# A nanobody against a halobacterial polyketide cyclase family protein

The target was a protein from Halobacteria, or possibly one domain of it, assigned to the polyketide cyclase / dehydrase and lipid transport family.

Target sequence: MHTVSSTRTIDTPVATVWNTIDDFGNVYRFHPDLEHSENINDAVTGEGAQRQCDFYDGGTIREEVVESVPEQRQVTNVFDLGSFPLKEMVGGFDLKPLDENSTEVTFTMSFVPKYGPVGWLMAKVMMNGQFRDIAEGILAGLDTHLQTGEVVGPDGNPEMEDAAPSARAA

Starting nanobody: QVQLQESGGGLVQPGGSLRLSCIASGRTVSRYPMGWFRQVPGKERTFVSGISSSGIRTYYVNSVKGRFTISRDRAKNTVYLQMNSLKPEDTAVYYCAATTLSFDETYWGQGTQVTVSS

Predicted structure:
Amino acid sequence: MHTVSSTRTIDTPVATVWNTIDDFGNVYRFHPDLEHSENINDAVTGEGAQRQCDFYDGGTIREEVVESVPEQRQVTNVFDLGSFPLKEMVGGFDLKPLDENSTEVTFTMSFVPKYGPVGWLMAKVMMNGQFRDIAEGILAGLDTHLQTGEVVGPDGNPEMEDAAPSARAA
Amino acid sequence: QVQLQESGGGLVQPGGSLRLSCIASGRTVSRYPMGWFRQVPGKERTFVSGISSSGIRTYYVNSVKGRFTISRDRAKNTVYLQMNSLKPEDTAVYYCAATTLSFDETYWGQGTQVTVSS
């Protein structure tokens, strides 16, 4: 079992941070590694809500909220890991209001790796560090999304909408 | 879809220095962990150094710690390996590598030769 976490202070009231996280199917709006996400069952928030997340590299996961304490904590279990070299993965947000306009947000990932072929040599060496980077990126994306209202792209910056075909108008 | 192009190899005397560069192309490659491997004839590729997608976390095999430094410039999609205090045993073909976020696929460059000899 490996656990990584990152903590960030976001200049946003805890209720607003929570409402963004609790909008479960729309995680792609702040998560810089996701191209798209959507709800996949009738529960769109709270315990039992399920989502699919589509990564820019073509990977896909499905996950379920297993704990939801409003304005305090959300825990998700990745029940369909797709092609990830993992046996288990659980993600969680913890929120701590610092004052009425500021929230300390911690994102934690816990996972059990698989052993695999040669391409997994980089994974064995670098997986914990890469997941810390992902956690840090998620929190930075959340902060940027909350400050700008824009969907966060793969570089962690707001996406610019141009004349190009758009599939993300939802 | 990710393509990697190494440069900066060459012939150098023991104790000398070289800087390898790896230019990556692909929309999401800035989010990939990257690294360097090396291969001597008749042997398998071995890990030399790695760098996380953010560039903050770096990794080295013990034999190069203190001599080699990996870095990246995410704006240029380029990874560097500064190799100082080179030894004859560092002679190899050096390959740039990148792995997907799912860790299920590794992309390789064509390799650049580093030769350390008197």

The site on the target combined a helical stretch, including Met122, Gln130 and Asp133, with loops bearing both acidic residues (Asp33, Asp57, Asp155) and nonpolar ones (Phe84, Pro85). Numbering is sequential along each chain and follows no antibody scheme.

All structures and binding outcomes here were predicted in silico, not measured. Each variant was compared with the reference, the best design up to that point, beginning with the starting nanobody.

## 1. Arginine in place of Ser54

Ser54, in the binder's CDR2, hydrogen-bonded to target Asp133 through both backbone and side chain. With arginine there, the variant scored below the reference and was set aside. It yielded no reliable binding geometry, so its contacts could not explain the result.

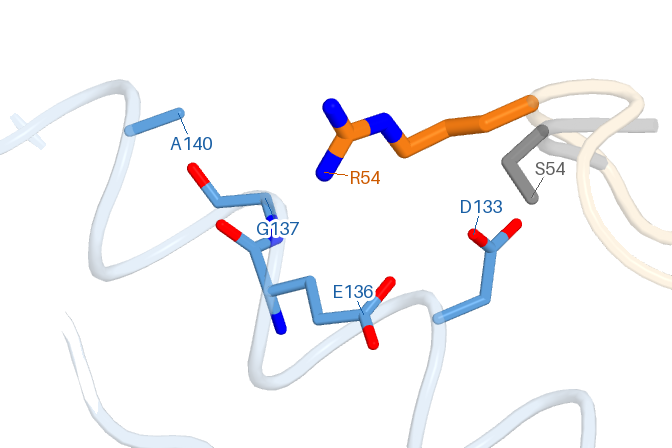
Arginine (orange) in place of Ser54 (gray), with target Asp133, Glu136, Gly137 and Ala140 in blue. These views use one predicted model apiece and draw its polar contacts as dashes; the description keeps to bonds found in a majority of the models.

## 2. Glutamine in place of Phe103

In CDR3, Phe103 lay against target Pro85, Ala123, Met127, Gln130 and Phe131. Glutamine made predicted binding far stronger, and this variant became the reference.

Gln103 sat elsewhere, against target Asp57, Gly58 and Gly59. Binder Leu101 left target Asp33 and Asp57 for Phe131, while binder Ser102 gained contact with target Phe55 and a hydrogen bond to Asp57. The benefit probably came from this rearrangement of the whole loop.

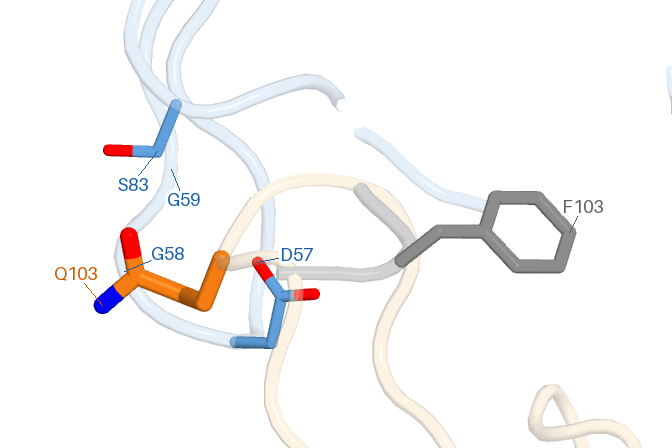
Glutamine in place of Phe103, with the old binder overlaid on the new pose, near target Asp57, Gly58, Gly59 and Ser83.

## 3. Leucine in place of Ser52

Ser52 of CDR2 formed a hydrogen bond with target Asp133. The leucine variant underperformed in silico, so serine stayed. Leucine touched target Met126, Gly129, Gln130 and Asp133 but could not supply that bond, and neighbouring binder Ser53 lost hydrogen bonds to Gln130 and Asp133. Added packing apparently did not repay the damage to this polar network.

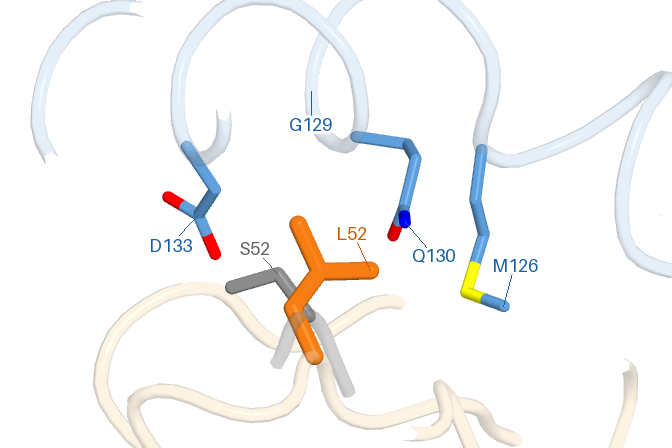
Leucine in place of Ser52, beside target Met126, Gly129, Gln130 and Asp133.

## 4. Asparagine in place of Asp104

In the reference, Asp104 of CDR3 rested on target Pro85. The modelled interaction got stronger with asparagine, and the substitution was carried forward. The contact with Pro85 was unchanged and offered no explanation. Removing a negative charge while keeping the shape may have helped near an acidic target.

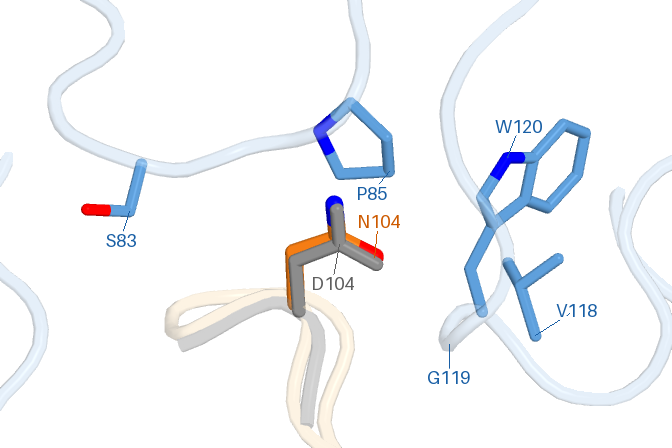
Asparagine in place of Asp104, with target Ser83, Pro85, Val118, Gly119 and Trp120.

## 5. Tyrosine in place of Asn104

The newly installed Asn104, still against target Pro85, was next exchanged for tyrosine. Predicted binding was weaker, and asparagine was retained.

Tyrosine lost Pro85 and only grazed target Ser83. Although contacts appeared elsewhere, binder Leu101 and Ser102 parted from target Phe84 and Phe55, respectively. The large ring seemed to unsettle the seating of CDR3.

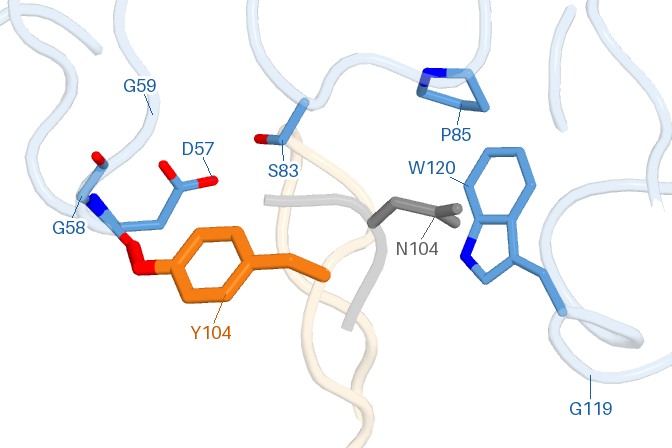
Tyrosine in place of Asn104, among target residues including Asp57, Ser83, Pro85 and Trp120.

## 6. Alanine in place of Thr28

Thr28, in CDR1, contacted target Tyr56 and Pro154. The alanine variant outperformed the reference in silico and replaced it. Alanine kept both partners, so the contacts alone did not account for the gain. A methyl group may have sufficed against these rings, without the cost of shielding a hydroxyl from water.

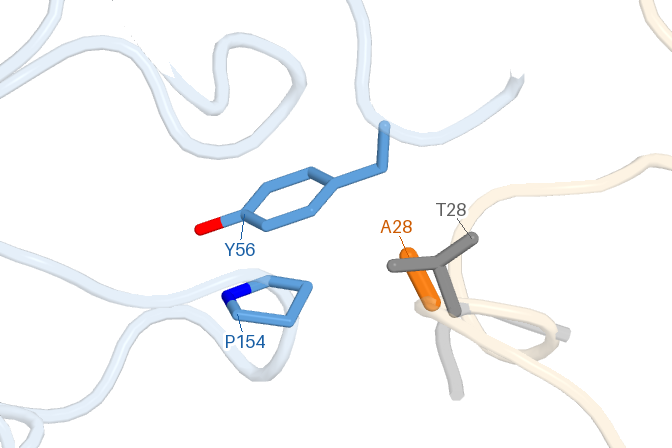
Alanine in place of Thr28, next to target Tyr56 and Pro154.

## 7. Glutamate in place of Arg31

Arg31 of CDR1 made a salt bridge with target Asp33 and leaned on Pro32 and Pro154. With glutamate, the variant scored far below the reference and was dropped.

Glu31 hydrogen-bonded to the backbone of target Asp155, but brought its negative charge close to both Asp33 and Asp155. Binder Ser53 also lost its backbone hydrogen bonds to the target helix. Turning attraction into repulsion was the likely main cause.

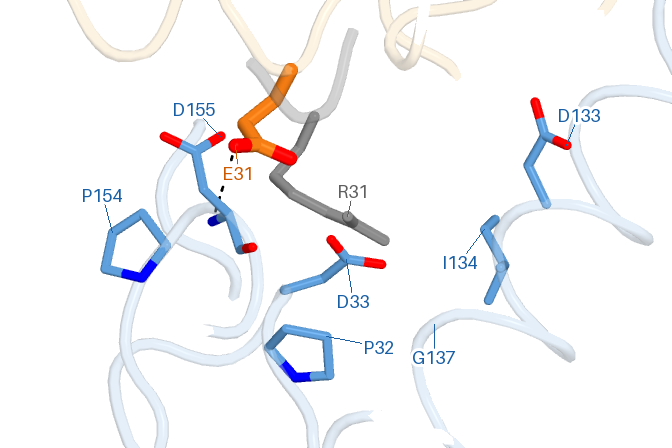
Glutamate in place of Arg31, with target residues including Pro32, Asp33, Pro154 and Asp155.

## 8. Asparagine in place of Ser102

Ser102 in CDR3 nestled against target Phe55 and Phe84 and hydrogen-bonded to Asp57. Asparagine made the modelled interaction much weaker and was not kept.

It still touched both rings and formed backbone hydrogen bonds with target Ser83 and Phe84. However, the Asp57 bond disappeared, and binder Gln103 lost its packing along target Asp57 to Gly59. The larger side chain may have displaced the loop.

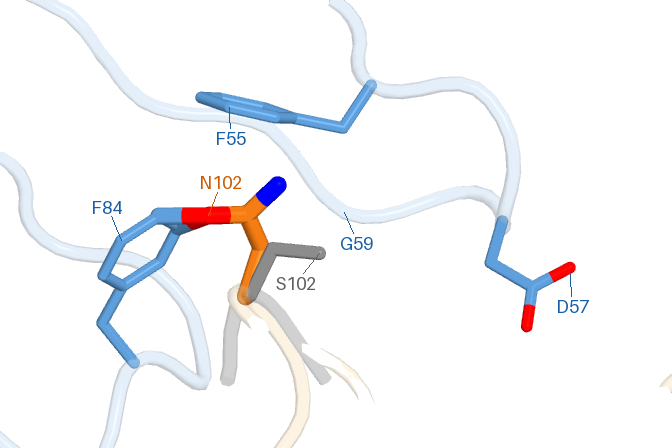
Asparagine in place of Ser102, near target Phe55, Asp57, Gly59 and Phe84.

## 9. Glutamine in place of Ser52

This substitution put a longer polar side chain where binder Ser52 bonded to target Asp133. Predicted binding was far weaker, and the reference stood.

Glutamine reached the backbone of target Met126 with a hydrogen bond but merely touched Asp133, and binder Ser53 lost its bonds to target Gln130. Taken with the leucine result, this suggested that polarity could not compensate for extra size.

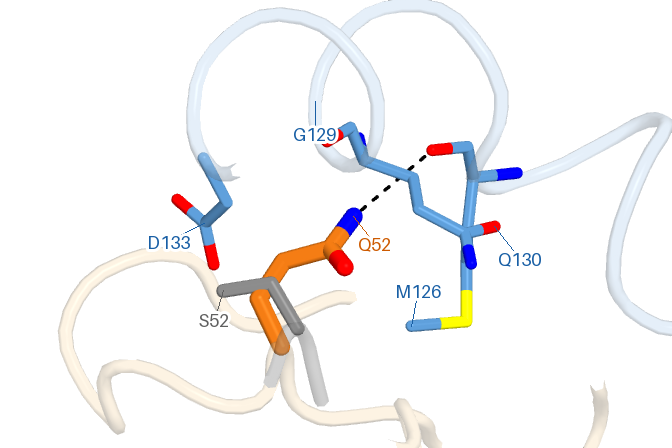
Glutamine in place of Ser52, with target Met126, Gly129, Gln130 and Asp133.

## 10. Tyrosine in place of Arg57

Arg57 of CDR2 formed salt bridges with target Asp133 and Glu136, while lying against Gly129 and the like-charged Arg132. The tyrosine variant scored about level with the reference and was not adopted. Its ring covered target Gly129, Arg132 and Asp133. Relief from repulsion may have offset the lost salt bridges.

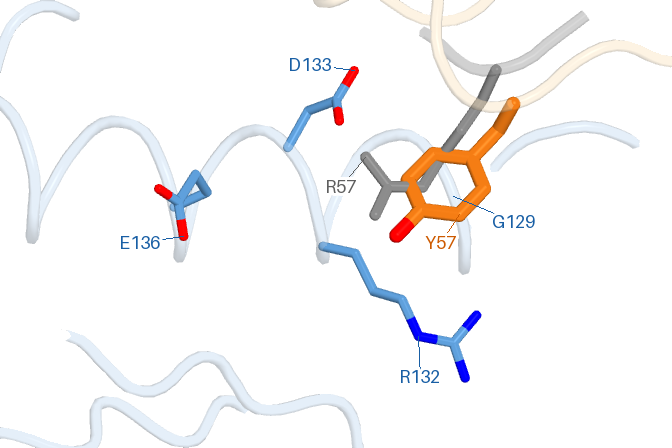
Tyrosine in place of Arg57, beside target Gly129, Arg132, Asp133 and Glu136.

## 11. Threonine in place of Tyr59

Tyr59, also in CDR2, rested on target Val125 and Met126. Threonine left predicted binding essentially unchanged, and the reference kept tyrosine. The shorter side chain only brushed those residues, suggesting that close packing here contributed little, though a new backbone hydrogen bond from binder Arg31 to target Gln130 may have compensated.

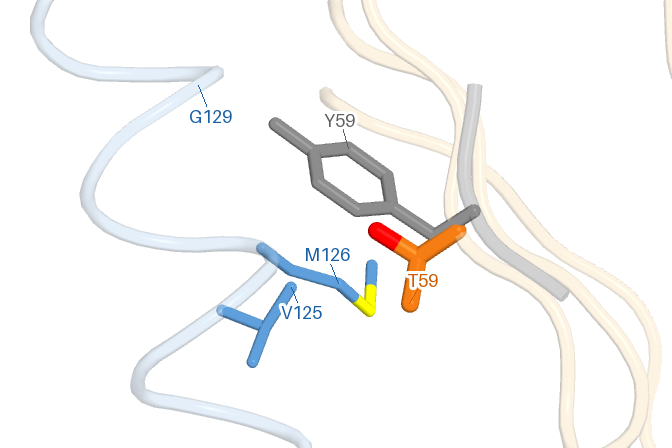
Threonine in place of Tyr59, near target Val125, Met126 and Gly129.

## 12. Arginine in place of Ser52

Here a positively charged side chain replaced the binder hydroxyl that bonded to target Asp133. The variant underperformed by a wide margin in silico and was discarded. No dependable structure of the complex emerged. As with leucine and glutamine, bulk was a plausible obstacle, despite the complementary charge.

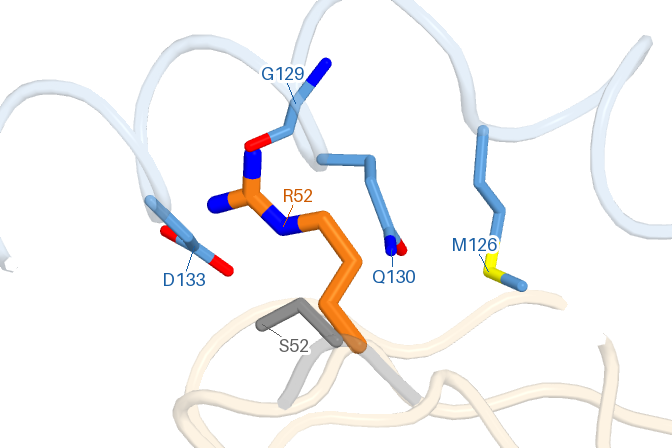
Arginine in place of Ser52, shown with target Met126, Gly129, Gln130 and Asp133.

## 13. Histidine in place of Gln103

Binder Gln103 hydrogen-bonded to the backbone of target Asp57 and lay along Asp57, Gly58 and Gly59. The modelled interaction got weaker with histidine, so glutamine remained.

Histidine preserved the hydrogen bond but no longer reached Gly59, while other binder residues gained contacts. Flexible glutamine perhaps followed this glycine-rich surface better than a rigid ring could.

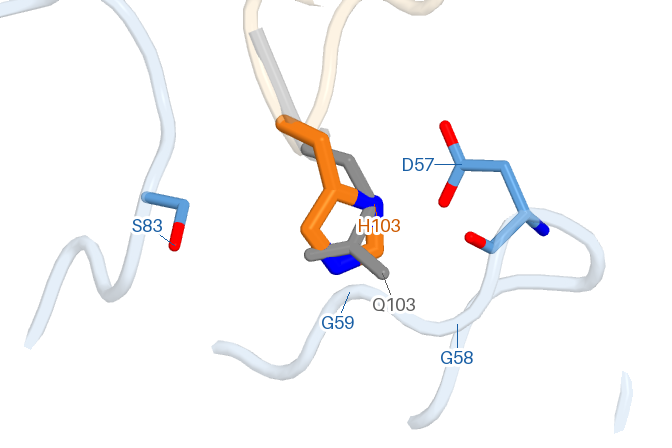
Histidine in place of Gln103, alongside target Asp57, Gly58, Gly59 and Ser83.

## 14. Arginine in place of Ser102

Binder Ser102, which touched target Phe55 and Phe84 and bonded to Asp57, was exchanged for arginine. This variant scored far below the reference, which was retained.

Arginine formed salt bridges with target Asp33 and Asp57. Yet binder Leu101 lost target Phe84 and Phe131, and binder Gln103 lost its packing against Asp57. As with asparagine, a larger residue apparently made its own contacts at its neighbours' expense.

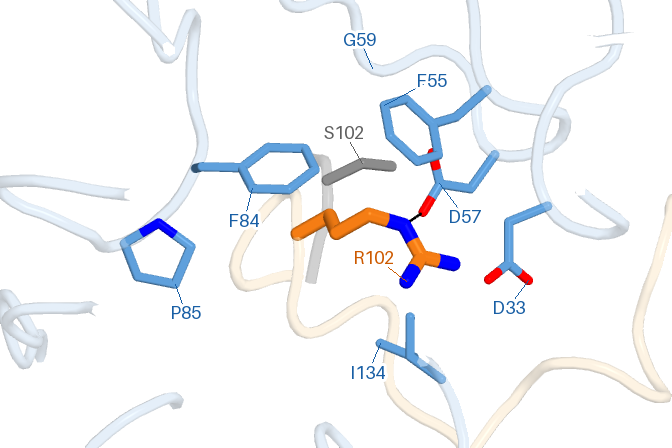
Arginine in place of Ser102, among target residues including Asp33, Phe55, Asp57 and Phe84.

## 15. Phenylalanine in place of Ser53

Ser53 of CDR2 hydrogen-bonded to target Gln130 and Asp133 through backbone and side chain alike. Predicted binding was much weaker with phenylalanine, and serine was kept. The ring simply lay against Asp133, and binder Ser54 lost its backbone bond to that residue. Loss of these hydrogen bonds probably explained the decline.

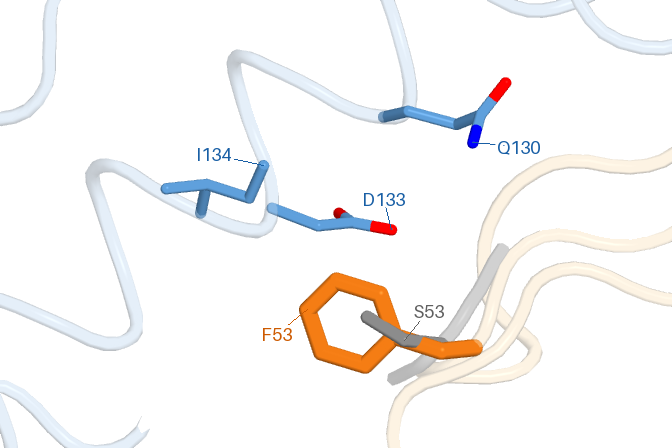
Phenylalanine in place of Ser53, with target Gln130, Asp133 and Ile134.

## The resulting design and what the predictions favored

The best design carried alanine in place of Thr28, glutamine in place of Phe103 and asparagine in place of Asp104. It scored far above the starting nanobody, and its interface was modelled with confidence.

Final nanobody: QVQLQESGGGLVQPGGSLRLSCIASGRAVSRYPMGWFRQVPGKERTFVSGISSSGIRTYYVNSVKGRFTISRDRAKNTVYLQMNSLKPEDTAVYYCAATTLSQNETYWGQGTQVTVSS

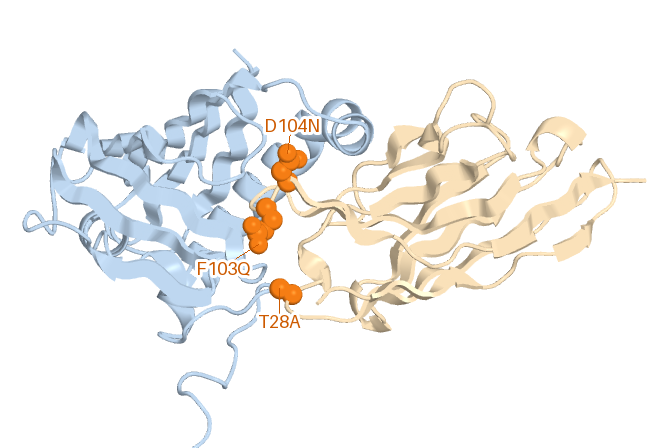
The final complex, with the target pale blue, the binder pale orange and the side chains that differ from the start as orange spheres.

Against target Gln130 and Asp133, the predictions favored small hydrogen-bonding serines at binder positions 52, 53 and 54. In CDR1 they favored arginine at 31, opposite target Asp33, and compact alanine at 28, against target Tyr56 and Pro154. Binder positions 57 and 59 each tolerated the one alternative tried.

In CDR3, the preferred arrangement placed Leu101 against target Phe84, Pro85 and Phe131, and a small serine at 102 within bonding reach of target Asp57. Neutral amides were favored next to them, with glutamine at 103 along target Asp57 to Gly59 and asparagine at 104 against target Pro85.

The predictions argued against larger side chains at binder positions 52 to 54 and 102, negative charge at 31 or 104, and the aromatic rings tried at 103 and 104. They favored side chains that left the hydrogen bonds of CDR2 and the final packing of CDR3 intact, even over ones that offered new salt bridges.